# Substitutions in a minibinder against a HEPN domain protein

The target was a HEPN domain-containing protein from Rhodospirillales.

Target sequence: MSGPDEQDIIQWQDALRWLERAMDDLRAVRVLLRDGITMQAAFHLQQAIEKSLKALLVVARQDVRKTHDLNTLADLARRHWPALVASPFALSYVSRWYIISRYPGDDDIGPTAAEVQAALPEVEALFSTVIDQAPAAVAPEAESIRQGGR

Starting binder: NEIIEALRDILHALARAVEEAADEAEERAERGENVERNERLIRFYVRLLRRITRAERELEAAERQ

A model of the two together, with the target as the first chain:
Amino acid sequence: MSGPDEQDIIQWQDALRWLERAMDDLRAVRVLLRDGITMQAAFHLQQAIEKSLKALLVVARQDVRKTHDLNTLADLARRHWPALVASPFALSYVSRWYIISRYPGDDDIGPTAAEVQAALPEVEALFSTVIDQAPAAVAPEAESIRQGGR
Amino acid sequence: NEIIEALRDILHALARAVEEAADEAEERAERGENVERNERLIRFYVRLLRRITRAERELEAAERQ
Repeated sequence: MSGPDEQDIIQWQDALRWLERAMDDLRAVRVLLRDGITMQAAFHLQQAIEKSLKALLVVARQDVRKTHDLNTLADLARRHWPALVASPFALSYVSRWYIISRYPGDDDIGPTAAEVQAALPEVEALFSTVIDQAPAAVAPEAESIRQGGR
Repeated sequence: NEIIEALRDILHALARAVEEAADEAEERAERGENVERNERLIRFYVRLLRRITRAERELEAAERQ
């Protein structure tokens, strides 16, 4: 009985390491928003999405791409998980936050605290959707990760 | 409005292409390939992404009129 089921569990164990780091990013977003540190909150929100999508690629046995482009990662993930977050517009906007948050420039353009706050529940929903895919064998660990981010 | 939707699609596609170019420049710089040149390209691409974002927001504002 070894084989596909065992390989799926192995892939999920690896994916959970990505999801642990995504939860750390979500916790950082909440703290940084509370303290008014908007650009760093935006960076970590983008990172939470990136890591959640990379966890799905691990499960799908796809190479984890060295990219921060959320649209590319989402396109790949949707081939296996078509019910993922649907709006290309929302991902396109947040995808840029990885790089624009790290370089000084026109602060008038944002992202603003309101924009990061508005996106946070959508990213939390994506994270929960990925966690909900975990098979029974790893579901207790997956739930522990979700609960650790309360 | 068909024109506003077309412009939005163009701006999104352009932003995505610029983001991909910035990723490539970062990867090359990490490999030690033309480091100063690629770092200048990254800063140019970031500035361009900000201009695209401004255009997108102006388009959204026009749509609400």

All structures and changes in binding described here were predicted, not measured.

## 1. H12D, D23A and T53D

In the starting binder, the first template, H12 lay against target F89, D23 hydrogen-bonded to target T67 and the H68 backbone, and T53 bonded to target R96 while touching I109. Assessed against the target, this mutant showed essentially no change in predicted affinity, so the template stayed.

Both new aspartates formed salt bridges with target R96, while A23 had no lasting contact. The gains and losses may have cancelled.

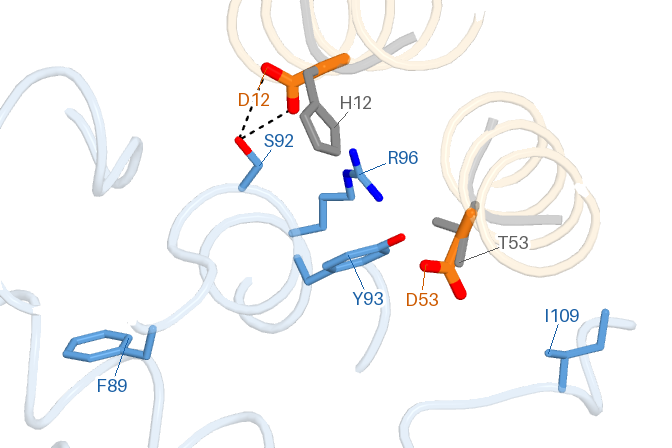
T53D and H12D, with old side chains in gray, new ones in orange, and target residues including F89, R96 and I109 in blue. Throughout, dashed lines are the polar contacts of just the one model drawn; the discussion ignores those that don't recur across predictions.

## 2. R8E and I42M

Binder R8, on helix 1, grazed target F89, and I42, on helix 2, rested on target Y103. The substitutions left the modelled complex about as stable as before and were not kept.

E8 made no regular contact, and M42 still met target Y103, suggesting that another hydrophobic side chain could serve there.

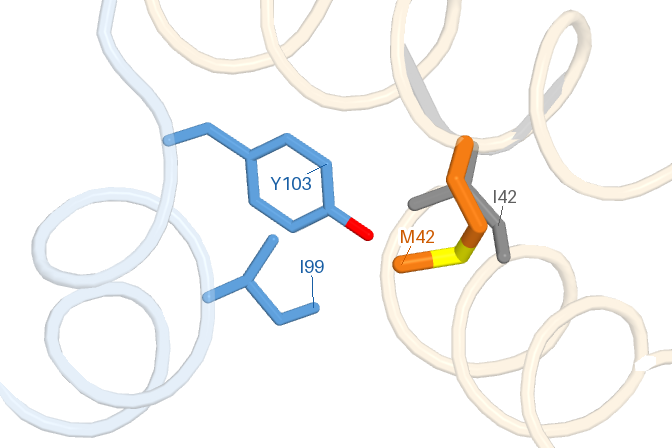
I42M beside target I99 and Y103.

## 3. T53K and E56Y

Both helix 2 residues engaged target R96, T53 through a hydrogen bond and E56 through a salt bridge. The pair appeared severely detrimental to predicted binding and was dropped.

The mutant could not be placed reliably on the target. Adding a positive charge near that arginine while removing an acidic partner was plausibly unfavorable, though neither substitution was tested alone.

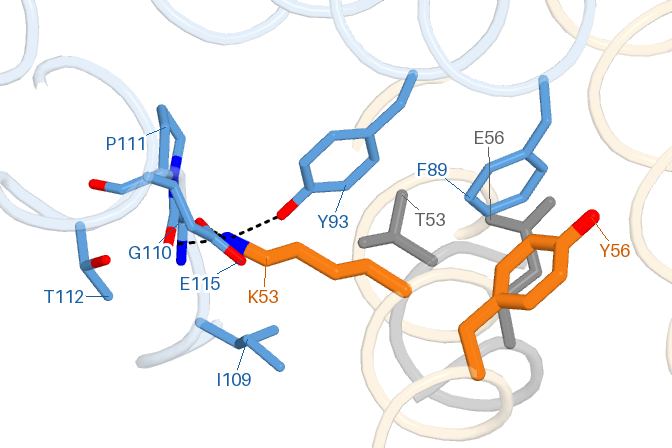
T53K and E56Y with target residues including Y93, I109 and E115.

## 4. E19F

E19, on helix 1, hydrogen-bonded to target S95 and touched R96, but also sat against the like-charged target D69. The computed binding call was a large gain, and this mutant became the template.

F19 nestled among target H68, D69, S95, R96, Y98 and I99. The ring probably helped twice, by removing charge repulsion and by covering more of the target, including nonpolar surface. That apparently outweighed the hydrogen bonds given up.

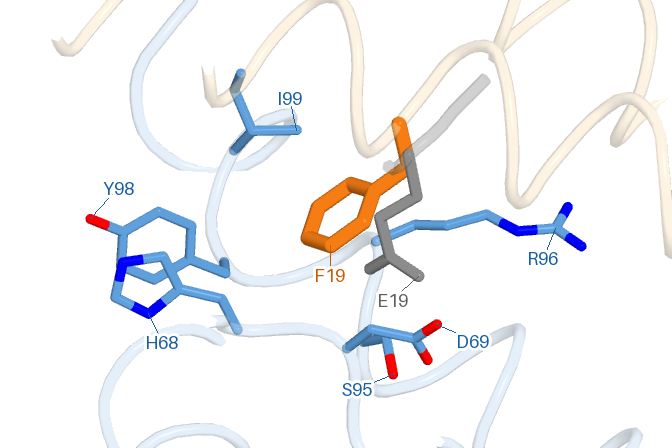
E19F among target H68, D69, S95, R96, Y98 and I99.

## 5. E20R, I42V and L49M

Binder E20 lay near the acidic target D69, while I42 touched target Y103 and L49 touched target R96. The mutant registered no real change in predicted affinity and was set aside.

R20 formed a salt bridge with target D69, V42 kept its contact, and M49 also reached target I99. However, binder F19 lost touch with target Y98, which may have offset the better charge pairing.

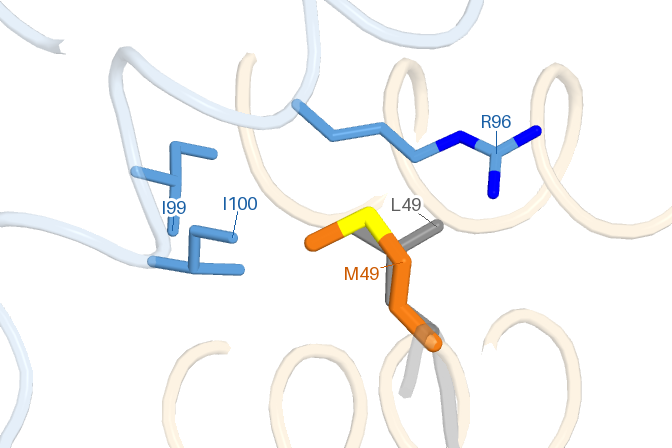
L49M near target R96, I99 and I100.

## 6. R8N, V46A and A62R

In the template, R8 leaned on target F89, V46 on helix 2 contacted target I99 and Y103, and A62 had no consistent partner. The predicted outcome was a more stable complex, and all three substitutions were carried forward.

The binder shifted. N8 hydrogen-bonded to target R96, A46 retained only target Y103, and binder L11 and V18 gained contacts with target R96 and I99, respectively. Smaller side chains may have let helix 1 settle differently, but the credit belonged to the set.

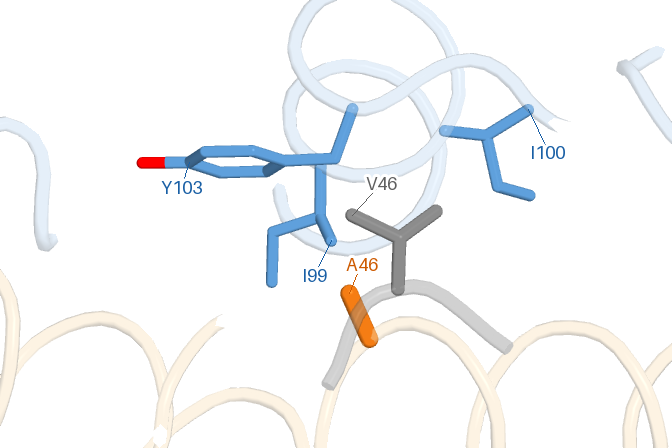
V46A beside target I99, I100 and Y103.

## 7. T53Y and L59A

On helix 2, T53 now touched only target I109, and L59 stayed clear of the interface. The pair appeared beneficial to modelled binding and entered the template.

Y53 spread across target R96, I100, I109 and G110 and hydrogen-bonded to W97, while A59 remained out of contact. A broad ring with a polar tip seemed suited to this mixed surface, although its effect was not separated from that of L59A.

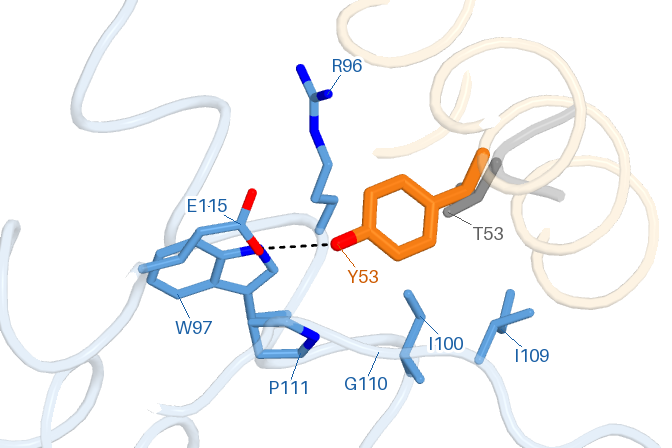
T53Y with target residues including R96, W97, I100 and I109.

## 8. L48E and E56Q

Binder L48 had no lasting target contact, and E56, further along helix 2, only brushed target R96. The predicted binding call was a heavy loss, so the template was retained.

No dependable binding arrangement emerged, and the sparse original contacts did not explain why. A charge at 48 might have disturbed the binder's own packing, or the acid at 56 might have mattered at longer range.

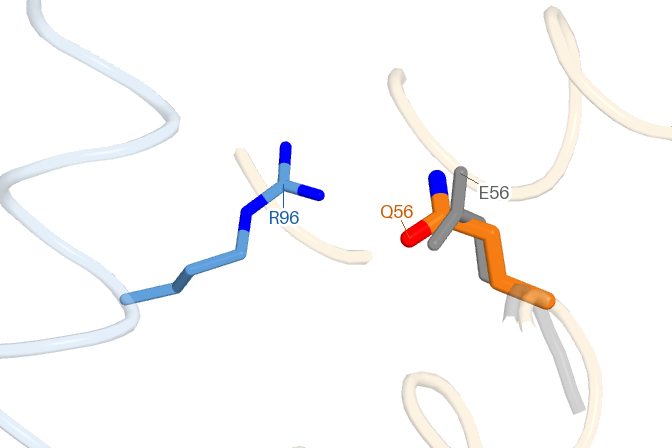
E56Q near target R96, with the mutant overlaid on the template's pose.

## 9. R50K

R50, on helix 2, hydrogen-bonded to the backbone of target I100 and Y103, formed a salt bridge with D107, and lay along the surrounding loop. Against the target, the lysine mutant showed a loss in computed affinity and was discarded.

K50 kept only the packing against target I100 and I109. Charge alone seemed insufficient, probably because arginine's flat guanidinium group can bridge acceptors that lysine's amine cannot. A new salt bridge from binder R54 to target D107 did not make up the difference.

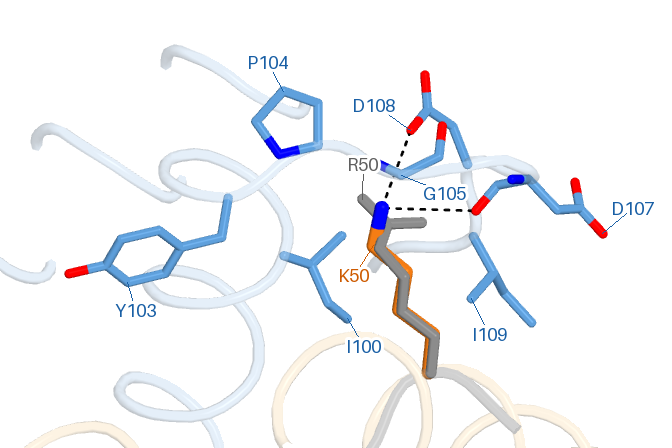
R50K with target residues including I100, Y103, D107 and I109.

## 10. I42A

Binder I42 still rested against target Y103. Trimming it left the predicted stability of the complex about the same, and the template kept isoleucine.

A42 maintained the contact, and binder R43 joined it on the same tyrosine. Bulk at 42 apparently contributed little.

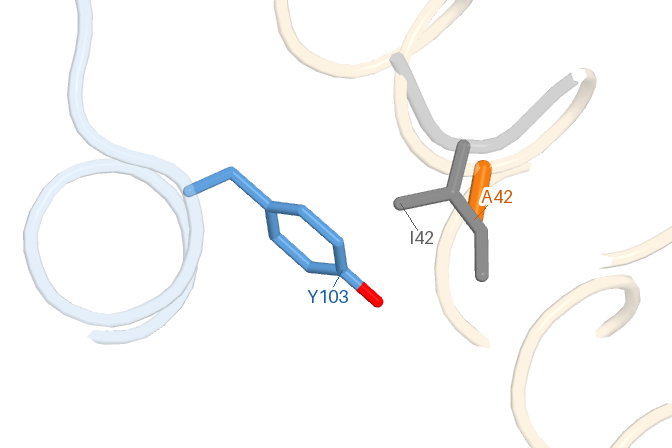
I42A beside target Y103.

## 11. H12D, E26D and R57N

Binder H12 lightly touched target N71 and S92, E26 grazed target K66, and R57 formed a salt bridge with target E115. The combination appeared beneficial to predicted binding and became the template.

D12 hydrogen-bonded to target S92 and paired with the charge of R96, while D26 and N57 made no persistent contacts. Binder E60 also no longer sat near the like-charged target E115. The aspartate's new bonds were a plausible cause, but H12D had brought no net gain in mutant 1, so the template or accompanying substitutions probably mattered.

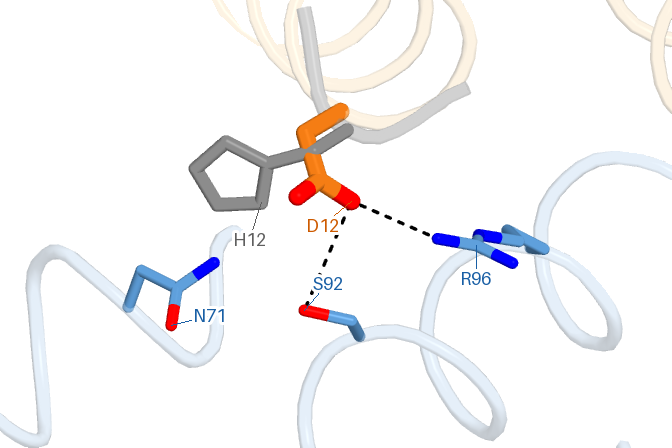
H12D with target N71, S92 and R96.

## 12. L11F and I42V

L11, on helix 1, lay against target R96, and binder I42 against target Y103. The binding call was a large predicted loss, and neither substitution was kept.

F11 additionally reached target I99, but binder V18, F19 and L49 lost contact with target I99, S95 and I100, respectively. V42 kept its partner and had been tolerated in mutant 5, so the likelier cause was the larger ring at 11 disrupting nearby packing.

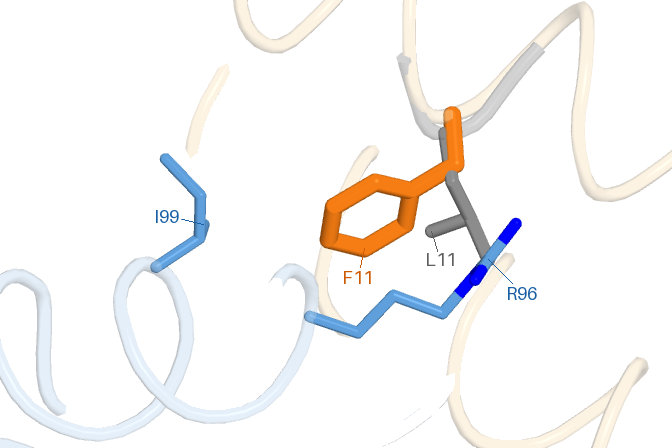
L11F near target R96 and I99, with the old binder overlaid on the new pose.

## 13. A15M, D23H and L49D

Binder A15 just reached target I99, D23 hydrogen-bonded to target T67, and L49 covered target I99 and I100. The substitutions greatly destabilized the modelled complex and were dropped.

No trustworthy placement was found. Burying an acid against isoleucines would be costly, though crowding at 15 or a lost hydrogen bond at 23 could also have contributed.

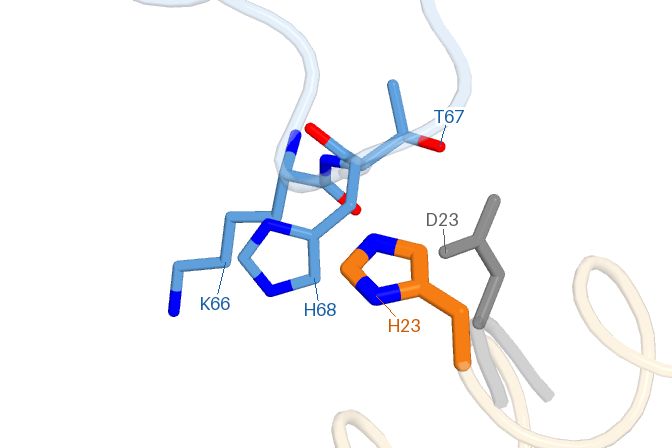
D23H near target K66, T67 and H68, with the mutant overlaid on the template's pose.

## 14. F19M and R50T

Binder F19 occupied the patch formed by target H68, D69, S95, Y98 and I99, while R50 held the target loop around D107. This mutant showed a steep loss in predicted affinity, leaving the template as it was.

Its position on the target was too uncertain to assign contacts. Flexible methionine lacks a flat ring and threonine lacks arginine's reach, so both helices probably lost an anchor together.

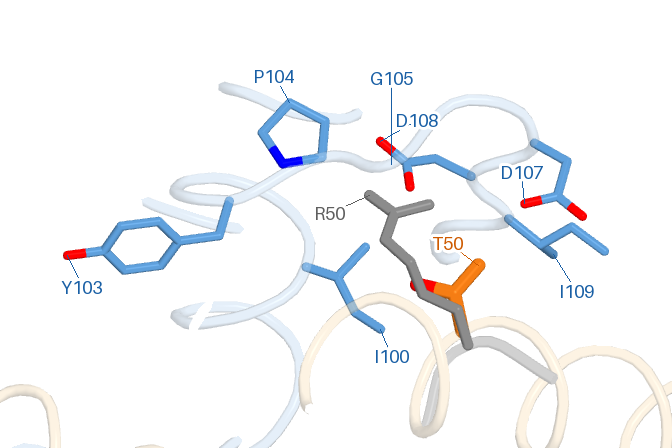
R50T with target residues including I100, Y103 and D107.

## 15. N8L, F19I and E30D

Along helix 1, N8 hydrogen-bonded to target R96, F19 filled its usual patch, and E30 formed a salt bridge with target K66. The trio appeared strongly detrimental to computed binding and was not adopted.

L8 only skimmed target Y93 and R96, and D30 scarcely reached target K66. I19 kept target H68, D69 and I99 but lost S95 and Y98. Weakened contacts all along the helix probably added up.

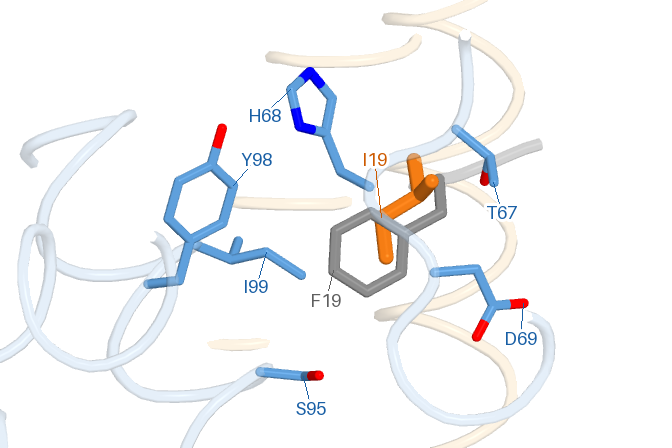
F19I with target residues including H68, D69, S95, Y98 and I99.

## 16. A15H and I42Y

Binder A15 had a glancing contact with target I99, and I42 sat on target Y103. The predicted binding call was a large loss, and the template stood.

H15 still only grazed target I99, whereas Y42 bonded to that residue's backbone and packed against target I99, R102 and Y103. The binder shifted, separating N8 and L11 from target R96 and breaking the D12 bond to target S92. Accommodating the larger side chains may have cost the start of helix 1 its hold.

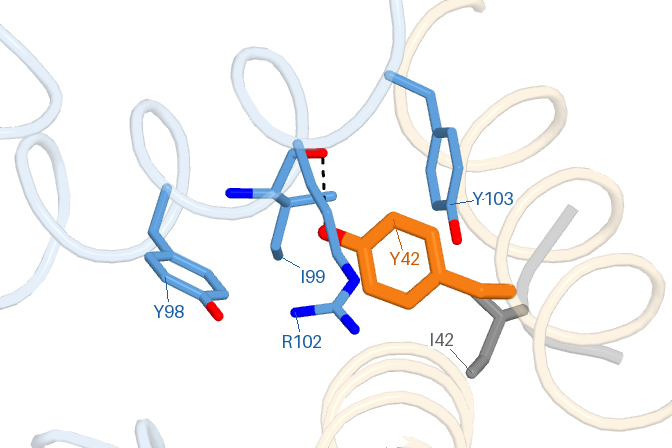
I42Y beside target Y98, I99, R102 and Y103.

## What the predictions favored

The best design was mutant 11, carrying R8N, H12D, E19F, E26D, V46A, T53Y, R57N, L59A and A62R. It was predicted to bind far better than the starting binder.

Final binder: NEIIEALNDILDALARAVFEAADEADERAERGENVERNERLIRFYARLLRRIYRAENEAEARERQ

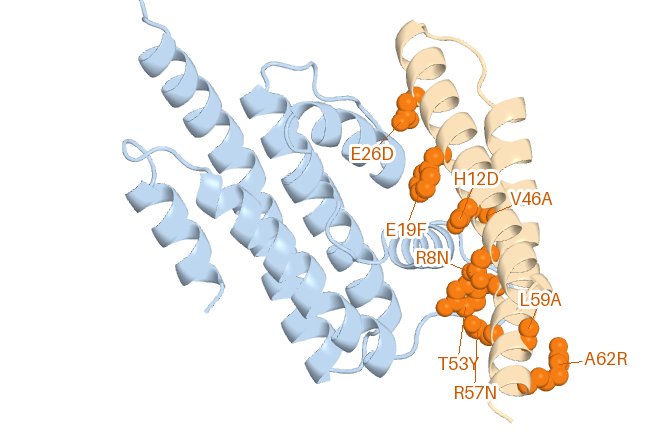
The whole final complex, with the target in pale blue, the binder in pale orange, and side chains that differ from the start as orange spheres.

The clearest predicted preferences, each tested by a single substitution, were phenylalanine at binder position 19, between target H68, Y98 and I99, and arginine at 50, bonding to the target's backbone and D107. Evidence from combined substitutions favored tyrosine at 53 beside target W97, and asparagine at 8 and aspartate at 12 as partners for target R96.

Moderately sized hydrophobic residues at binder 11, 18 and 49 supplied packing around target R96, I99 and I100, while binder D23 and E30 engaged target T67 and K66. Position 42 accepted several nonaromatic hydrophobic side chains, down to alanine.

The predictions argued against an acid at 19 or lysine at 50. Less directly, since these changes came in groups, they disfavored losing the ring at 19, adding bulk at 11 or 15, placing tyrosine at 42, putting acids at 48 or 49, introducing a positive charge at 53, and replacing E56.